# Side-chain changes in a minibinder for RNA 2',3'-cyclic phosphodiesterase

The starting design was a 63-residue minibinder with two helices resting against RNA 2',3'-cyclic phosphodiesterase from Pseudomonas. All structures and outcomes here were computed by a structural model, so they are plausible predictions that no experiment has checked.

Target sequence: MTLSIEPQSRLFFALGCPAELRKTISRWRSSLSLRIGRPVPAANFHLTLLFLGAVNKAQIAEICAAASTVRVPGKRLTVVLDQLEVWRKSKVLVLTPQDALPELMLLSYALEQAMLSFGQDQERKEYRPHLSLIRDFQSSVPEADNQPEFALRADHFALYESHKGQYRVIADWPLVQPDKAG

Starting binder sequence: MKKGLSKKEQRRLRSEFLLEMFLSGRKELRKYSKKYGISKKMYREMDSLLFKVFAELYRKYGN

From the binder's first helix, R12, S15 and L19 met target P102, with L19 also reaching target M105, while F22 and L23 lay against target Y109. From the second, F51 covered target Y109, A110 and Q113, and Y58 touched target L106. Salt bridges ringed this patch, joining binder R12, R26 and R44 to target E103, E112 and D121, respectively, and binder R30 and K34 to target E123.

Each mutant was made from, and compared with, the best design so far, called the baseline.

## D47->P and F51->R

This mutant ranked far lower than the baseline, and the model could not place it reliably. Binder D47 had hydrogen-bonded to target Q113, although it sat near the like charge of target E112. Proline tends to disrupt a helix, and arginine brought charge to the largely nonpolar surface under binder F51. Either could have been responsible.

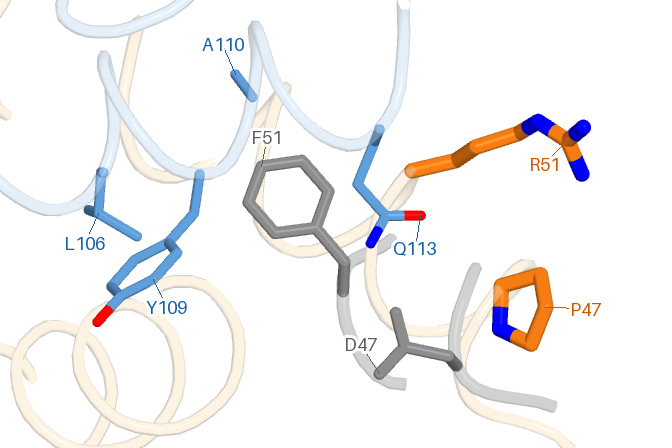
F51->R and D47->P overlaid on the earlier pose near target L106, Y109, A110 and Q113, with old side chains gray, new ones orange and target residues blue. In every panel, a dashed line is a polar contact in that particular model; a bond that most other predictions lack is treated as absent in the text.

## F22->I and R26->I

The pair was computed to be unfavorable and left the binder's position uncertain. Binder F22 had offered an aromatic ring to target Y109, and binder R26 a positive charge to target E112. Isoleucine supplies neither and is less suited to helices, so several explanations were possible.

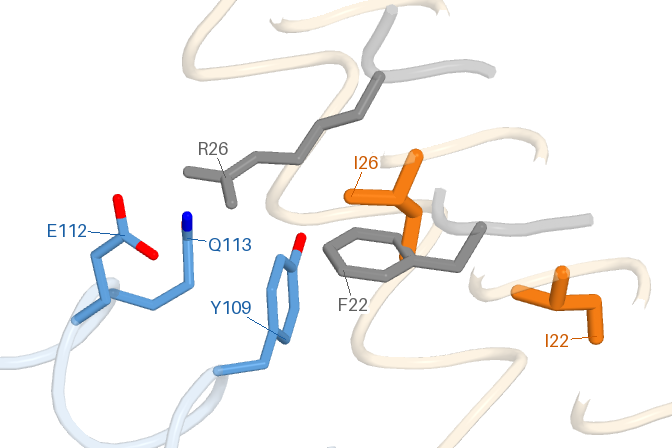
R26->I and F22->I beside target Y109, E112 and Q113.

## F51->H

On its own, this change was expected to reduce affinity, and no dependable binding mode emerged. Histidine kept a ring, but a smaller and more polar one. The surface formed by target Y109, A110 and Q113 apparently preferred the nonpolar face of phenylalanine.

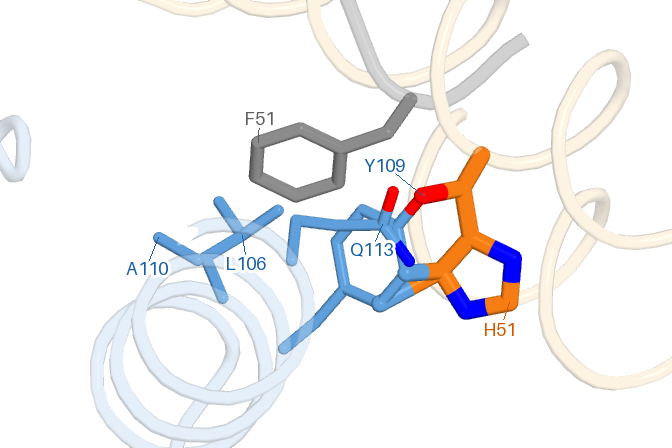
F51->H among target L106, Y109, A110 and Q113.

## K34->M and Y58->F

Together these scored below the baseline, with the docking left unresolved. Methionine could not maintain the salt bridge from binder K34 to target E123, and phenylalanine lacked the hydroxyl that binder Y58 had offered target E103. The cost of each could not be separated.

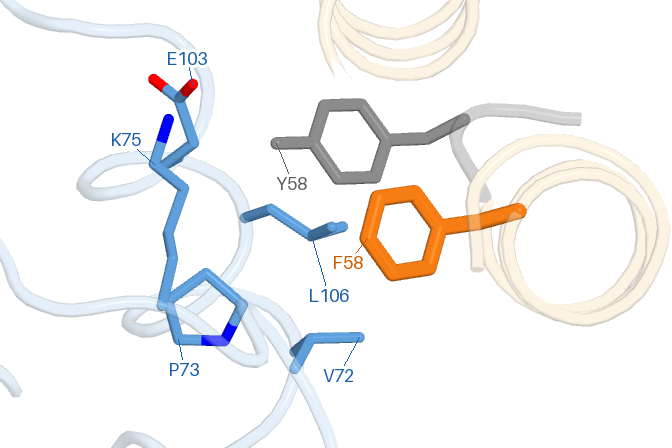
Y58->F near target V72, P73, K75, E103 and L106.

## L19->S and L23->Y

The mutant was expected to be a weaker binder, and its placement was unreliable. Serine offered little to replace the leucine covering target P102 and M105, while tyrosine added bulk where binder L23 had met target Y109. Underfilling one site or crowding the other may have mattered.

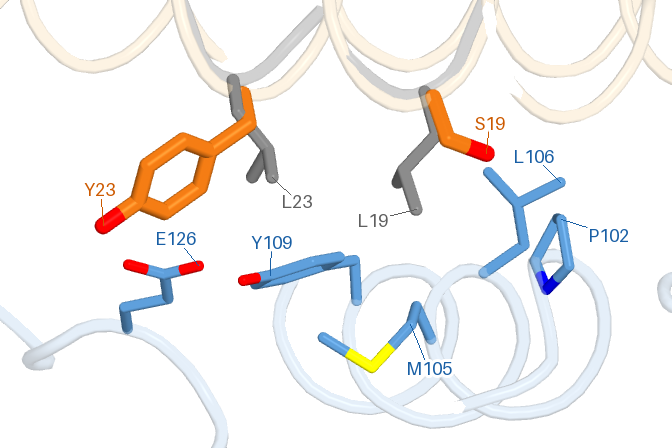
L23->Y and L19->S overlaid on the earlier pose, with target P102, M105, L106, Y109 and E126.

## L19->F and D47->M

This combination ranked lower and yielded no trustworthy complex. Phenylalanine stayed hydrophobic but may have fitted target P102 and M105 less well than leucine. Methionine removed the like-charge pairing of binder D47 with target E112, but also its hydrogen-bonding group for target Q113.

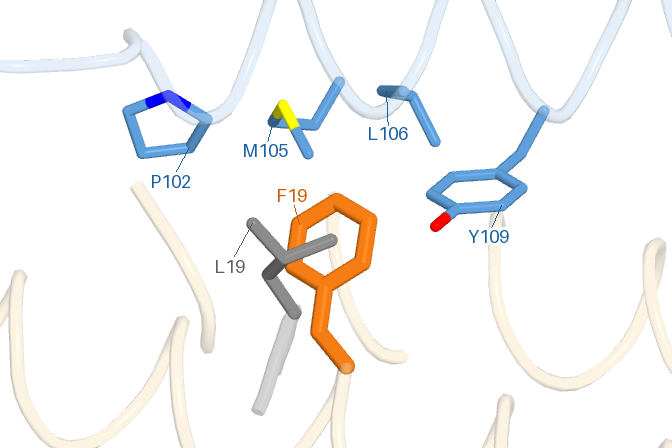
L19->F beside target P102, M105, L106 and Y109.

## L19->I and R30->W

These changes were computed to be unfavorable, with no clear placement. Isoleucine branches closer to the backbone than leucine, which may have altered the fit at target P102 and M105. Tryptophan could not reproduce the salt bridge between binder R30 and target E123.

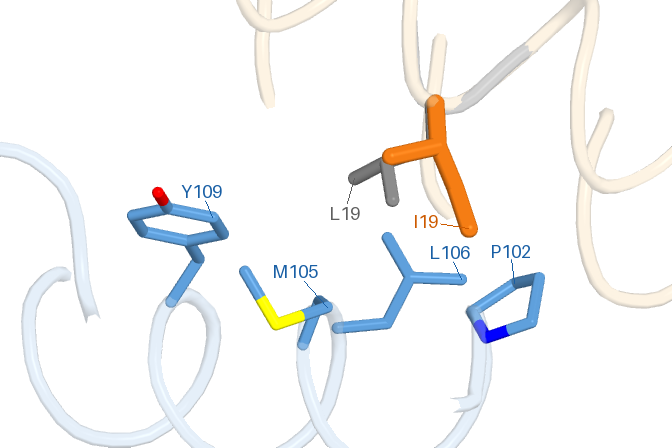
L19->I overlaid on the earlier pose, with target P102, M105, L106 and Y109.

## Y58->H and R59->E

The mutant scored above the starting design and became the baseline. Binder H58 stayed against target L106, though the hydrogen bond to target E103 disappeared. Binder R59 had lacked a steady partner, whereas E59 formed a salt bridge with target R71. Elsewhere, binder R44 lost its close packing with target D121. The new charge pair was a plausible source of the gain, but neither change was tested alone.

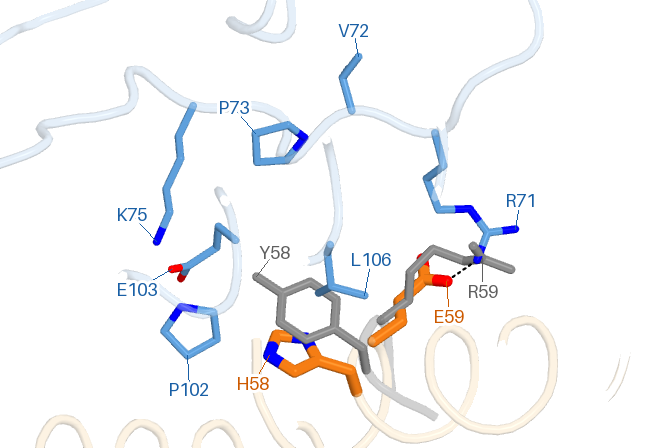
Y58->H and R59->E near target R71, V72, P73, K75, P102, E103 and L106.

## R12->N and R30->N

The pair ranked about level with the baseline and was not kept. Binder R12, by then bridged to target D99, gave way to an asparagine with no steady contact, and N30 only grazed target E123. Binder N63 gained a hydrogen bond to target E103. Either the arginines contributed little or that new contact offset their loss.

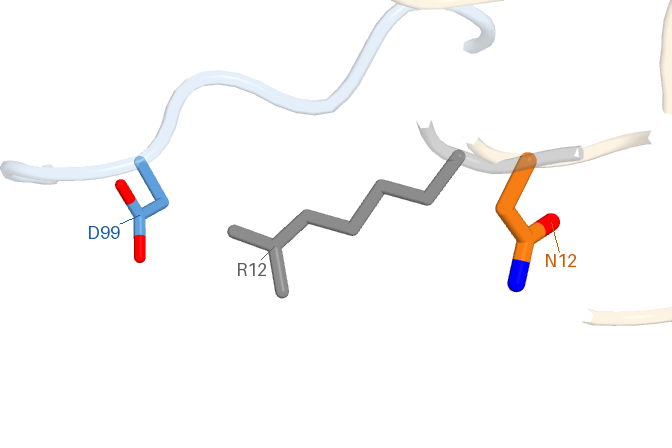
R12->N near target D99.

## R30->Q and F51->Y

Predicted affinity fell, and the model settled on no reliable arrangement. Binder R30 had rested against target E123, and F51 against target L106, Y109, A110 and Q113. Since position 30 had accepted asparagine in the previous mutant, the tyrosine hydroxyl in this largely nonpolar site was the likelier cause, though it was not isolated.

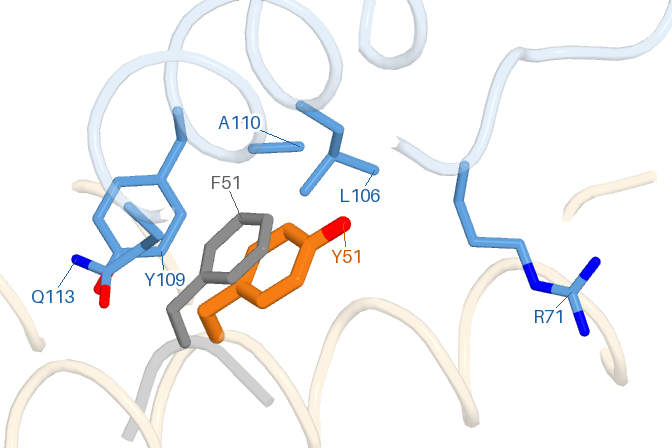
F51->Y with target R71, L106, Y109, A110 and Q113.

## S15->A

This single change was expected to enhance affinity and was carried forward. Both serine and alanine touched target P102, so no new partner explained the gain. Alanine probably suited the nonpolar proline ring better, and it also favors a helical backbone.

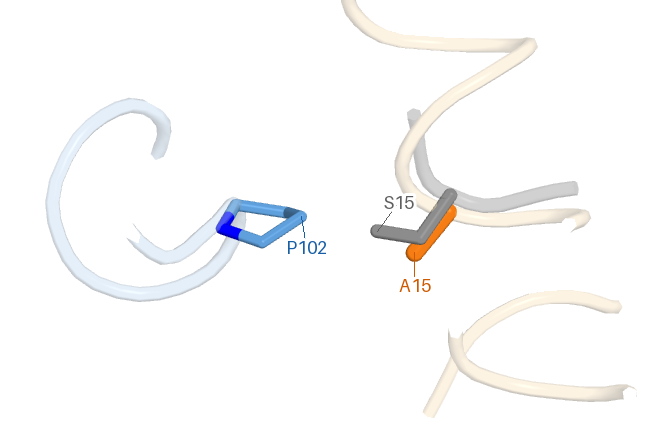
S15->A next to target P102.

## K7->P and F54->Y

The mutant ranked higher, and both changes entered the baseline. Binder F54 had made no steady target contact, but Y54 reached target L106. Position 7 stayed clear of the target with either residue. Binder R12 lost its salt bridge to target D99, while binder E16 no longer sat near that same negative charge. Better coverage of target L106 may have helped, although an effect of proline on the fold could not be excluded.

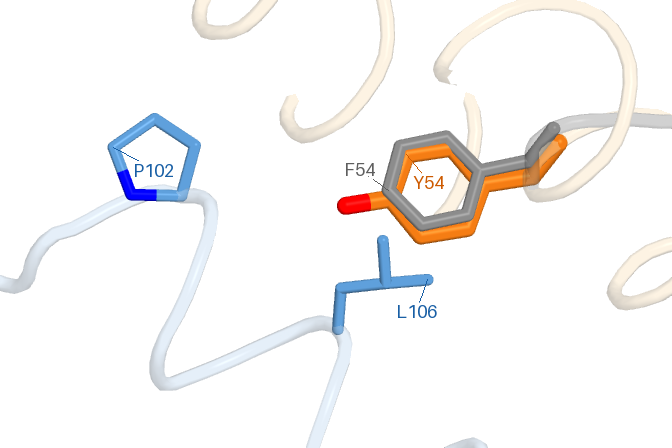
F54->Y near target P102 and L106.

## L23->A and E59->R

This pair scored far below the baseline and could not be docked with confidence. Alanine removed most of the side chain that had met target Y109. Binder E59 had been only in marginal contact with target R71, but restoring arginine put a positive charge near it. Lost packing and repulsion may both have contributed.

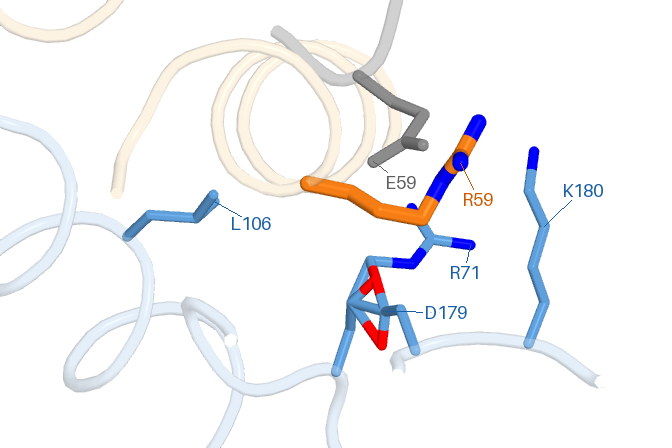
E59->R overlaid on the earlier pose, with target R71, L106, D179 and K180.

## L23->Q and S24->A

Expected to be a stronger binder, this mutant became the baseline. Where binder L23 had simply leaned against target Y109, Q23 hydrogen-bonded to it. Glutamine may have offered a useful reach and polarity that neither alanine nor tyrosine matched. Position 24 had no steady target contact before or after, but alanine could have contributed by stabilizing the helix.

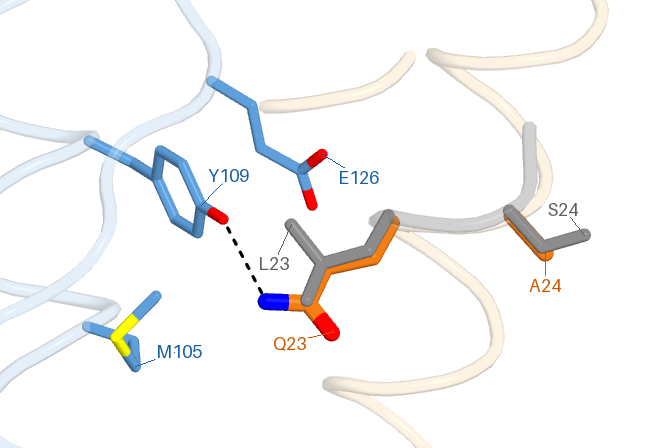
L23->Q and S24->A near target M105, Y109 and E126.

## R14->N and M46->I

The changes were computed to be strongly unfavorable, leaving the binding mode undefined. Neither binder R14 nor M46 had steadily touched the target, so contacts did not explain the result. Both replacements are poorer helix formers and may have disturbed the binder's own fold.

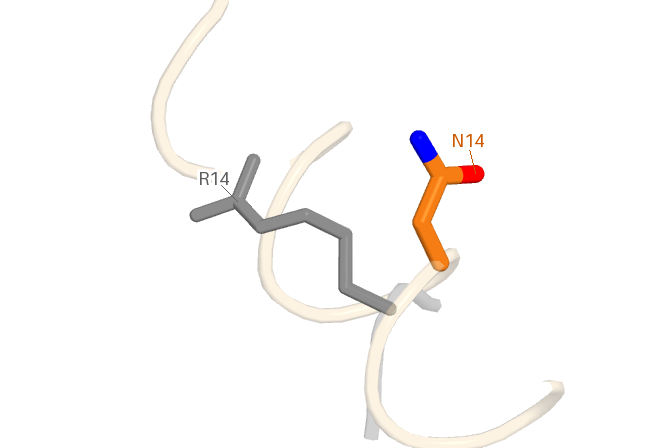
R14->N overlaid on the earlier pose, with no target residue close enough to draw.

## S6->T

The mutant scored about the same as the baseline and was not retained. This binder loop position had no steady target contact as serine or threonine. Binder E16 picked up a contact with target P102, without an evident benefit.

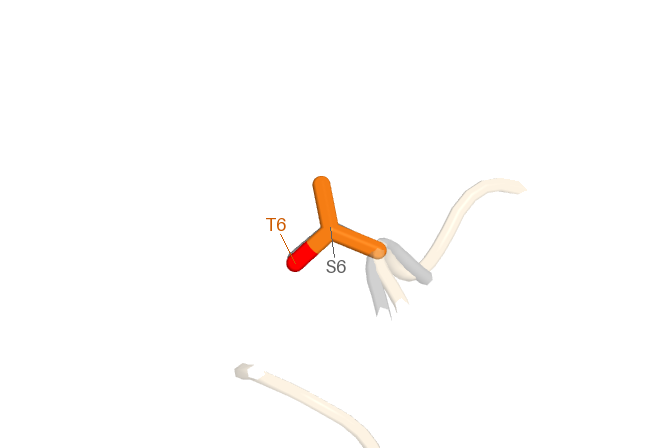
S6->T, with no target residue close enough to draw.

## The final design

The best design carried K7->P, S15->A, L23->Q, S24->A, F54->Y, Y58->H and R59->E. It ranked far higher than the start, and its interface was predicted with confidence.

Final binder sequence: MKKGLSPKEQRRLRAEFLLEMFQAGRKELRKYSKKYGISKKMYREMDSLLFKVYAELHEKYGN

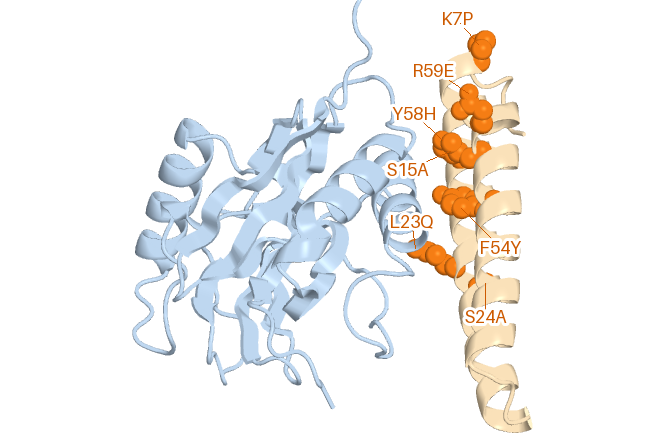
The final complex, with the target pale blue, the binder pale orange and side chains that differ from the start as orange spheres.

## What the predictions favor at this site

The predictions favored close coverage of the target helix spanning P102 to Q113. Binder F51 lay across target L106, Y109, A110 and Q113, and Y54 and H58 added rings around target L106. On the other binder helix, a small alanine at 15 suited target P102, and L19 covered target M105. Target Y109 accepted both the ring of binder F22 and a hydrogen bond from Q23.

At the rim, the preferred design kept binder R26, K34 and R44 positive, opposite target E112, E123 and D121, and binder S48 hydrogen-bonded to target Q113. Glutamate at binder position 59 accompanied a gain, although its bridge to target R71 did not persist. The arginines at binder positions 12 and 30 appeared more replaceable.

The clearest thing to avoid was a more polar side chain at binder position 51. Every mutant that replaced L19 also ranked lower, though each carried a second change. Finally, the predictions suggested caution with poor helix formers within the binder's helices, even at positions that made no steady contact with the target.